The target is a PAS domain S-box-containing protein, possibly just one domain of it.

Target sequence: MNESTLELFEDLDIKVLLRVLDNLPCDVSFVDKDDNVVYFNLPREGRTFARTKLDIGRKVQKCHPPKSLHLVQKILDDFRAKKRKSADFWINFEGRFLYIRYFPVYDENGDYYGTLEVMQDVKEIQKLQGEKRLLDDENSAE

Starting binder sequence: MTKQEKILLKLVEELQKENPELDPTMLFRKPDGTLKQFIYGEDGEEKVIFEVKPNGEVIVKIF

Computed backbone of the complex, before any changes:
């Protein structure tokens, strides 16, 4: 019984949803059950890992360094077998601090649709201290 | 396609004509806007890196 999302948002235009995803401050990618890249968002400031239409239909294994391939494969296999709920890791890479998360996507019958990848450079987030209330920079007298 | 992307694609195409076994796996955008293309050989080792700066300047590293 997982039809509530479709019922709640049945009037949402797919084009609007794609624009919403393009405004996330992160790289979003989706690979289907056969490990093909079938979707990625296009953030306004550009993806950290750039993709073009040439990547559509490319195997996700070809998008990762060869040294990490066996780990990527294990995560995908675990998602297919429902042995893993998610995976994440973080690295310093070329001046960015990358936080990468993988999530399986299943249909209403529990069958594997594919894997969602979310990646964000969190270097500036790590520097946040204290709090900033909405529009506080407009109240700066200095 | 941006100028950086056009330059990068041409470099990769030319490289692959002479070296069809090389695999352009990751395309990374550095904080300064430089595009960095990692290219691996069949043995899984880095063989070539192309960097294209926002102004079009190209840096090539060969291993």
């Amino acid at each position: 019984m997982n039809e509530s999302t479709l019922e709640l948002f049945e009037d949402l235009d797919i084009k609007v949803l794609l624009r919403v995803l393009d405004n996330l401050p992160c790289d979003v990618s989706f690979v289907d059950k056969d490990d093909n890249v079938v979707y990625f968002n296009l953030p306004r400031e550009g993806r950290t890992f750039a993709r073009t239409k040439l990547d559509i239909g490319r195997k996700v294994q070809k998008c990762h360094p060869p040294k990490s391939l066996h780990l990527v494969q294990k995560i995908l296999d675990d998602f297919r077998a429902k042995k893993r709920k998610s995976a994440d890791f973080w690295i310093n890479f070329e001046g960015r601090f990358l936080y990468i998360r993988y999530f399986p996507v299943y249909d209403e019958n529990g069958d594997y649709y594919g894997t969602l990848e979310v990646m964000q450079d969190v270097k500036e987030i790590q520097k946040l201290q204290g709090e900033k209330r909405l529009l506080d920079d407009e109240n700066s007298a200095e | 396609m941006t100028k950086q992307e056009k330059i990068l694609l041409k470099l990769v195409e030319e490289l692959q004509k002479e070296n069809p076994e090389l695999d352009p796996t990751m395309l990374f955008r550095k904080p300064d806007g430089t595009l960095k293309q990692f290219i691996y050989g069949e043995d899984g080792e880095e063989k070539v890196i192309f960097e294209v700066k926002p102004n079009g300047e190209v840096i090539v590293k060969i291993f």

Every structure and outcome here comes from computation, and none has been measured in the lab.

Q: The template, our best design so far, begins as the starting binder. Which is predicted to bind more strongly, the template or its G56L variant?

A: Neither; they look equivalent. Position 56, in the binder's fourth strand, makes no lasting contact with the target as glycine or as leucine. We keep the template.

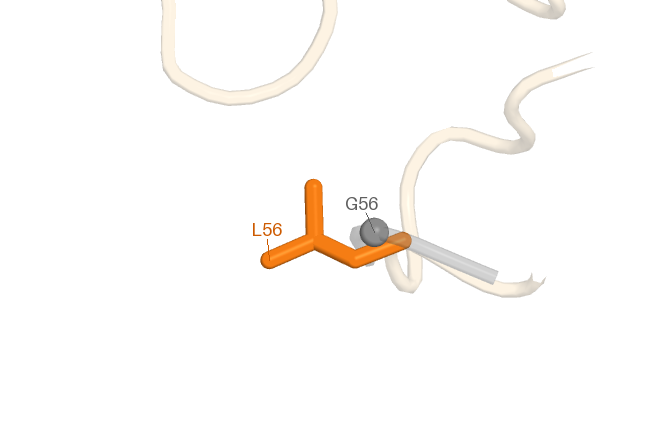
G56L, with no target residue near enough to draw; in the close-ups, old side chains are gray, new ones orange and target residues blue. Each close-up shows one of several predicted models, with close polar atoms joined by dashes; the text counts only contacts that most of the models share.

Q: What do T25V and L27M do to the strength of the complex?

A: They strengthen it greatly in the prediction. Both sit in the binder's first strand. T25 only grazes the target, while V25 nestles against target C63, H64 and P65. Swapping a hydroxyl for a methyl plausibly suits that partly nonpolar patch. M27 keeps the leucine's backbone hydrogen bond and packing with target A50, and binder M1 now reaches target T52. The edits share the credit, and both enter the template.

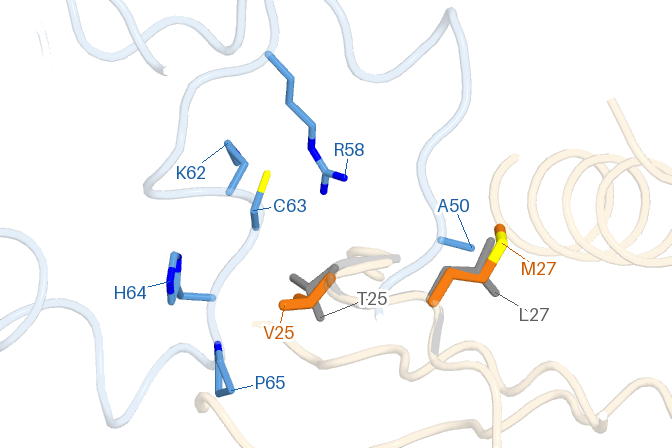
T25V and L27M with target A50, R58 and K62 through P65.

Q: Do E5Q and L35V make the association less stable?

A: No, predicted stability is about the same. In the binder's first helix, Q5 rests against target A50, which E5 only brushed. In the second strand, V35 gives up the leucine's faint touch on that same alanine. Binder R29 gains hydrogen bonds to the backbone of target E45 and G46 but stops packing against T48. Neither edit is kept.

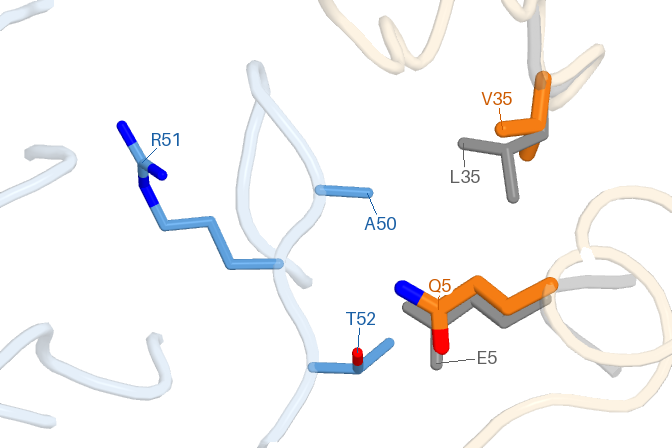
E5Q and L35V with target A50, R51 and T52.

Q: How does M1S rank against the template?

A: The two are predicted to bind about equally. Serine loses the contact that the binder's first residue had with target T52, so that contact seems dispensable. The template stays.

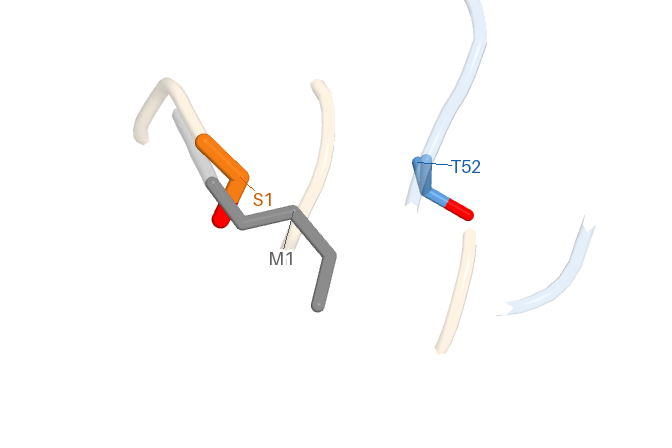
M1S with target T52.

Q: What effect do E5N and R29L have on the strength of the complex?

A: They are predicted to weaken it. Position 5 is marginal before and after. In the first strand, L29 preserves the backbone hydrogen bonds to target T48 and R96, but its hydrocarbon side chain cannot replace arginine's bond to the backbone of target R47. That is the likelier cost, though the pairing leaves it unproven. Both edits are dropped.

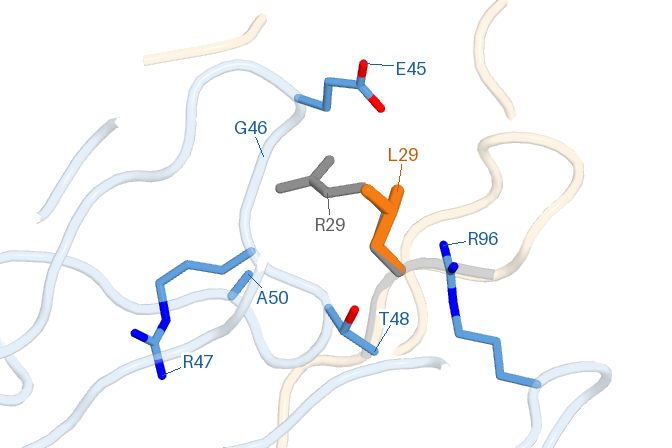
R29L with target E45 through T48, A50 and R96.

Q: Is the association less stable with V25R and M27F?

A: Yes, much less stable in the model. F27 makes the same contacts with target A50 as methionine. R25 trades the valine's snug fit for hydrogen bonds to the backbone of target Q61 and H64, and brings its positive charge close to target K62. Repulsion and poor fit may outweigh the new bonds. We keep the template.

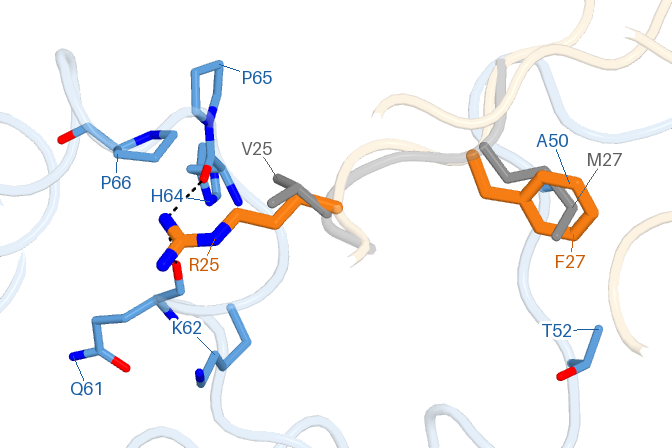
V25R and M27F with target A50, Q61, K62, H64, P65 and P66.

Q: Which binds more strongly, the template or a variant with F28M and R29L?

A: The template is predicted to bind more strongly. Binder F28, in the first strand, lies against target T48, F49, F93, E94, R96 and L98. Flexible methionine keeps most of these but misses L98. L29 again lacks the bond to target R47, and binder K30 loses its backbone bond to target R96. Either edit could be responsible, and neither is kept.

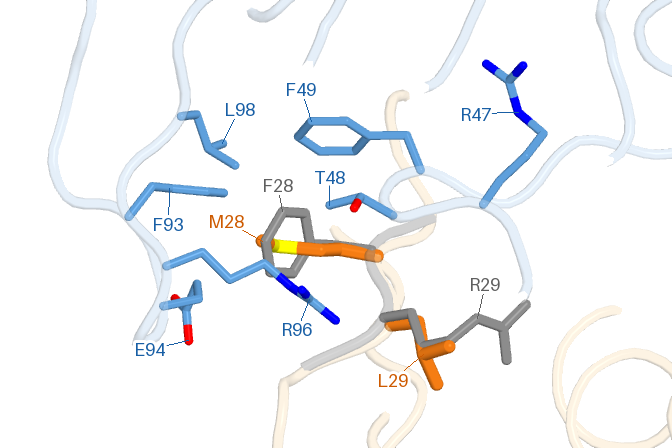
F28M and R29L with target R47, T48, F49, F93, E94, R96 and L98.

Q: What do R29Q and K30Q do to the strength of the complex?

A: They weaken it, according to the prediction. Q29 retains the bond to target R47 but no longer packs against target T48. Next along the strand, Q30 keeps its backbone bond to target R96 and adds a hydrogen bond to E94. The contacts hardly explain the decline, though losing two positive charges may matter. The template stays.

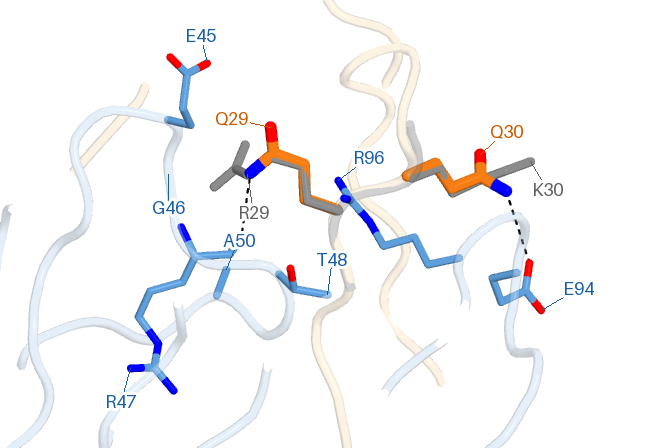
R29Q and K30Q with target E45 through T48, A50, E94 and R96.

Q: Do V25P and R29F destabilize the association?

A: Yes, the predicted loss is large. P25 leaves the patch at target C63, H64 and P65 and merely skims R58. Proline also has no backbone NH and tends to distort strands, which may be why neighboring binder M26 slips off target P65. F29 loses both the bond to target R47 and the packing against T48. We discard both.

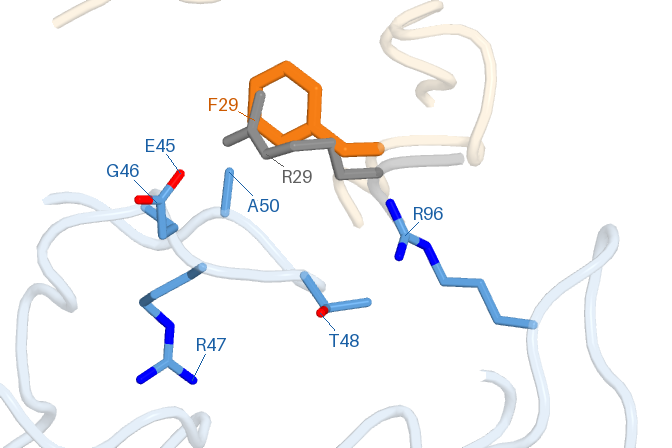
R29F with target E45 through T48, A50 and R96.

Q: How does a variant with M26S and M27V compare with the template?

A: The template is expected to bind far more strongly. Its M26 covers target F49 and P65, and its M27 pairs with target A50. The variant cannot be placed reliably on the target, so its contacts are unknown. Stripping a large nonpolar side chain from position 26 is one plausible cause. Neither edit is kept.

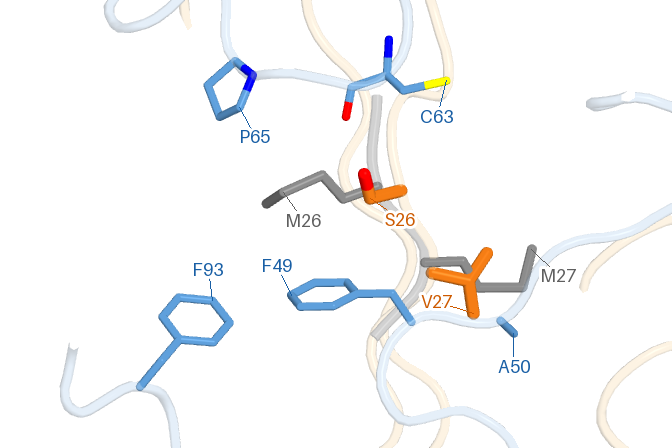
M26S and M27V with target F49, A50, C63, P65 and F93.

Q: What does F28L do to the strength of the complex?

A: It weakens the modelled complex. Leucine still touches target T48, F49, F93 and E94 but falls short of R96 and L98. This edit comes alone, so it suggests that being nonpolar is not enough here and that the ring's reach and shape matter. F28 stays.

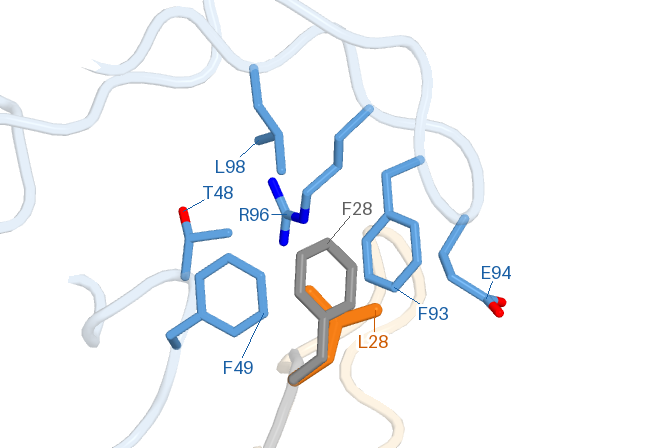
F28L with target T48, F49, F93, E94, R96 and L98.

Q: Do L9M and F28Y make the association less stable?

A: Yes, predicted stability falls. In the first helix, M9 meets target L54 just as leucine does. Y28 gains a hydrogen bond to target R96 but loses L98. Binder K30, P31 and K36 also lose contacts with target R96, G95 and E94, respectively. The added hydroxyl may be nudging this region out of place. We keep the template.

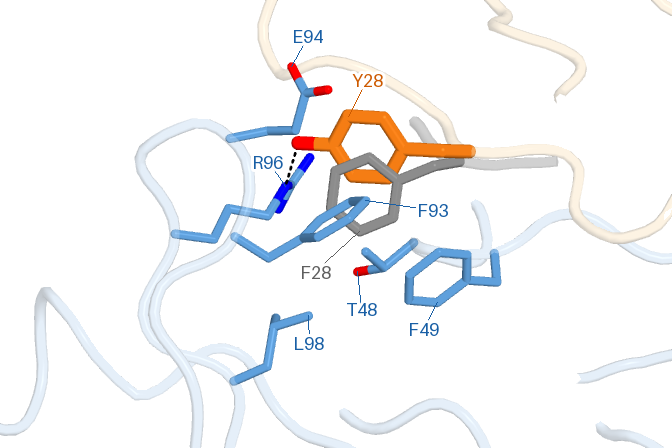
F28Y with target T48, F49, F93, E94, R96 and L98.

Q: Rank P31F against the template: which binds more strongly?

A: The prediction favors the template. Binder P31, in the loop after the first strand, sits against target G95 and R96, and phenylalanine keeps only R96. Binder K30 also loses its backbone bond to target R96, and K36 its packing against target E94. Compact, rigid proline probably holds the loop in a shape that fits. It stays.

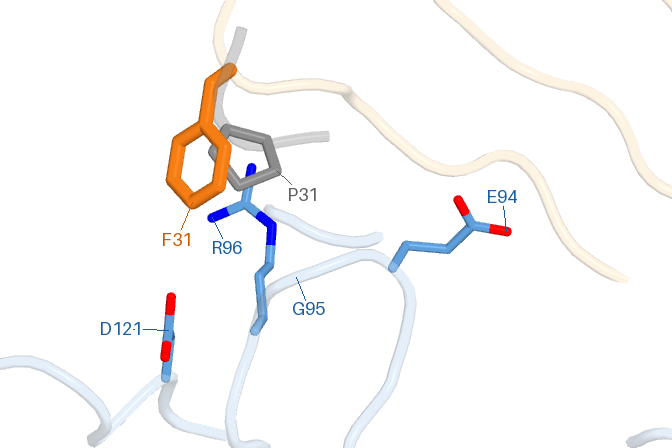
P31F with target E94, G95, R96 and D121.

Q: What does K36Q do to the strength of the complex?

A: It is predicted to strengthen it. In the binder's second strand, K36 forms a salt bridge with target E94. Glutamine makes a neutral hydrogen bond instead and still lies against the glutamate. The contacts alone don't explain the gain, but exposed salt bridges often contribute little, and a shorter side chain may be easier to hold in place. K36Q joins the template.

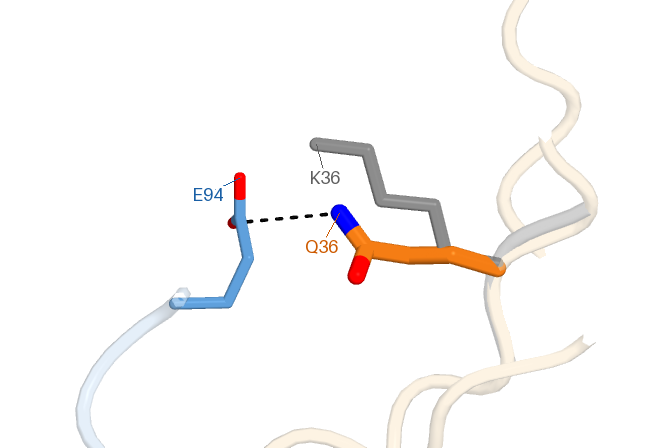
K36Q with target E94.

Q: Is the association less stable with M26I and P31N?

A: Yes, it is predicted to be less stable. In this template, M26 reaches target F93 as well as F49 and P65. Shorter, branched isoleucine misses F93, and binder V25 loses target P65. N31 hydrogen-bonds to target R96 but, like F31, gives up G95. Both edits may contribute, and both are dropped.

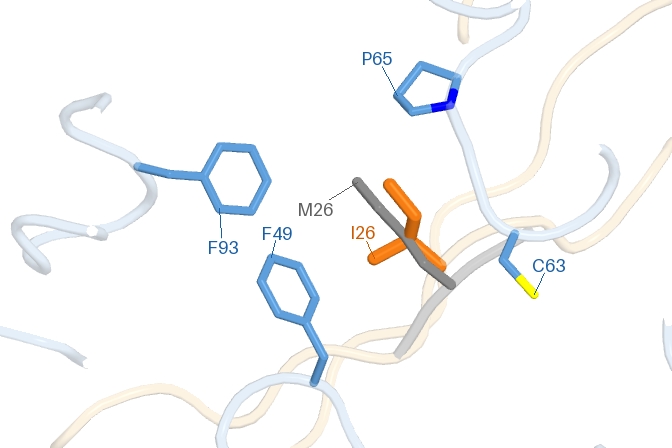
M26I with target F49, C63, P65 and F93.

Q: Which binds more strongly, the template or a variant with M26F and F38W?

A: The variant appears stronger in the prediction. F26 meets the same target residues as methionine: F49, P65 and F93. In the second strand, W38 likewise keeps target F93 and E94. Broader aromatic faces may cover these surfaces more fully, though we can't say which edit matters more. Binder E5 gains contact with target T52. The improvement comes even though binder V25 loses target P65 and binder E51 sits near the similarly charged target E94. Both edits enter the template.

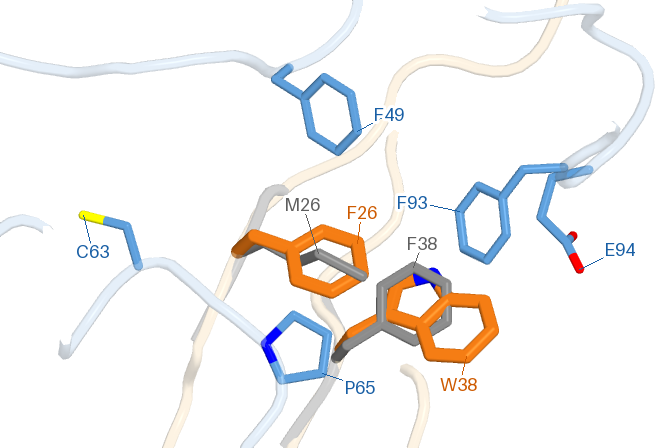
M26F and F38W with target F49, C63, P65, F93 and E94.

Q: What effect do R29L and K30Y have on the strength of the complex?

A: They weaken it sharply in the model. L29 lies along target G46, R47 and T48 but again cannot bond to R47. Y30 hydrogen-bonds to target E94 and loses the backbone bond to R96. Binder Q36 loses its own bond to E94, perhaps displaced by the tyrosine, while binder F28 and P31 lose target L98 and G95. The template stays.

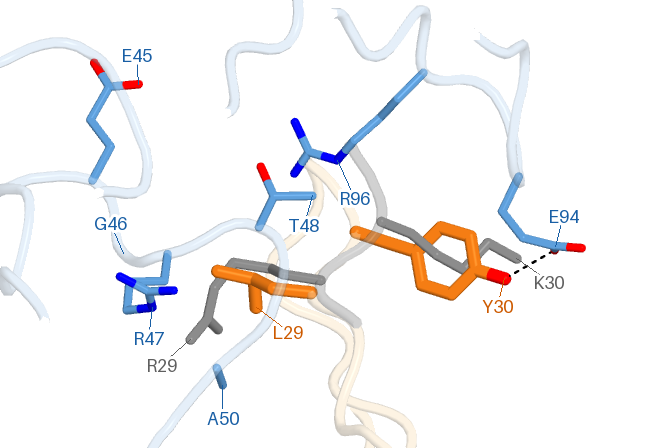
R29L and K30Y with target E45 through T48, A50, E94 and R96.

Q: Do F28S and Q36R make the association less stable?

A: Yes, far less stable by prediction. Little S28 hydrogen-bonds to target E94 but abandons T48, R96 and L98, and binder F26, R29 and K30 each lose a contact too. R36 restores a salt bridge with target E94, the kind of pairing that glutamine improved on. Since F28L alone did harm, the missing ring is probably a major cause. Neither edit is kept.

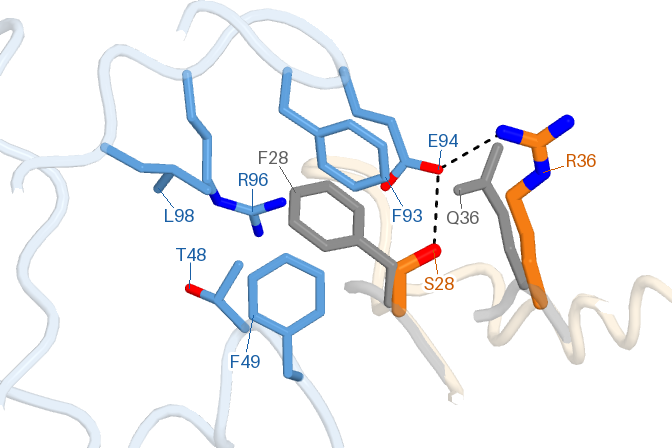
F28S and Q36R with target T48, F49, F93, E94, R96 and L98.

Q: How does a variant with P24V and V25Y rank against the template?

A: The template is predicted to bind much more strongly. Both first-strand positions keep their backbone bonds to target R58. Y25 stays against target H64 but shifts from C63 to P66, suggesting that it is too bulky for the valine's niche. Losing the rigidity of P24 could also hurt. We discard both.

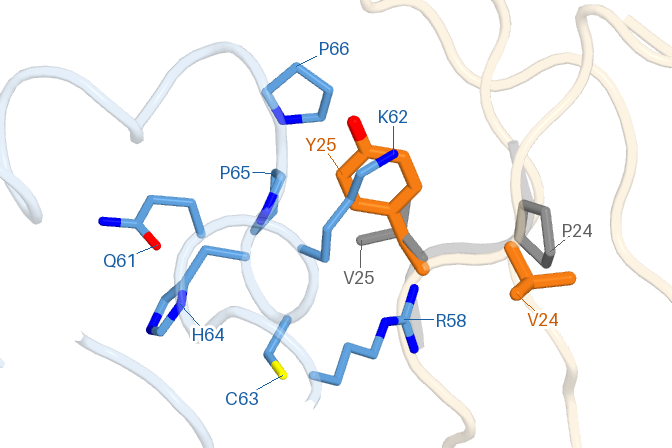
P24V and V25Y with target R58 and Q61 through P66.

The best design comes from the round that introduced M26F and F38W, and it also carries T25V, L27M and K36Q. It is predicted to bind far more strongly than the starting binder, with a confidently modelled interface.

Final binder sequence: MTKQEKILLKLVEELQKENPELDPVFMFRKPDGTLQQWIYGEDGEEKVIFEVKPNGEVIVKIF

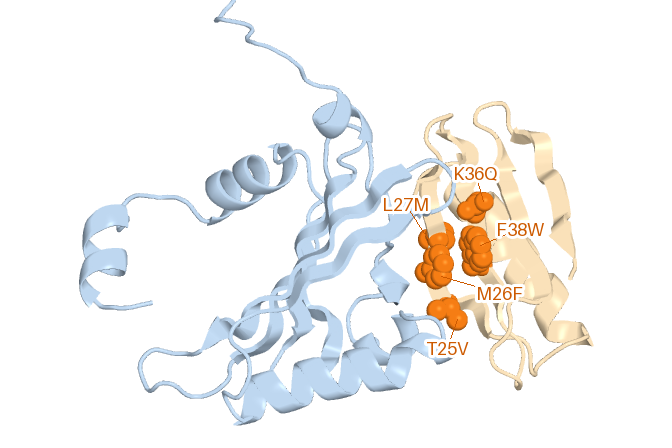
The final complex, with the target in pale blue, the binder in pale orange and side chains that differ from the start as orange spheres.

So what does this target want? The predictions favor a binder whose first strand carries the interface, with positions 24 to 30 making backbone hydrogen bonds to target R58, A50, T48 and R96. Along that strand they favor a small nonpolar valine at 25 beside target C63 and H64, a large nonpolar residue at 26 over F49, P65 and F93, and methionine at 27 against A50. At 28, phenylalanine beats every alternative tried and is the only one to reach target L98. Arginine at 29 and lysine at 30 look worth keeping, although neither was changed alone, and proline suits 31. On the second strand, the predictions favor neutral glutamine at 36 facing target E94 and a broad aromatic at 38 against F93.

They disfavor bulk, positive charge or proline at 25, smaller side chains at 26 and 28, and new hydrogen bonds that come at the cost of close packing. Binder positions 1, 35 and 56 made little predicted difference with the edits tried.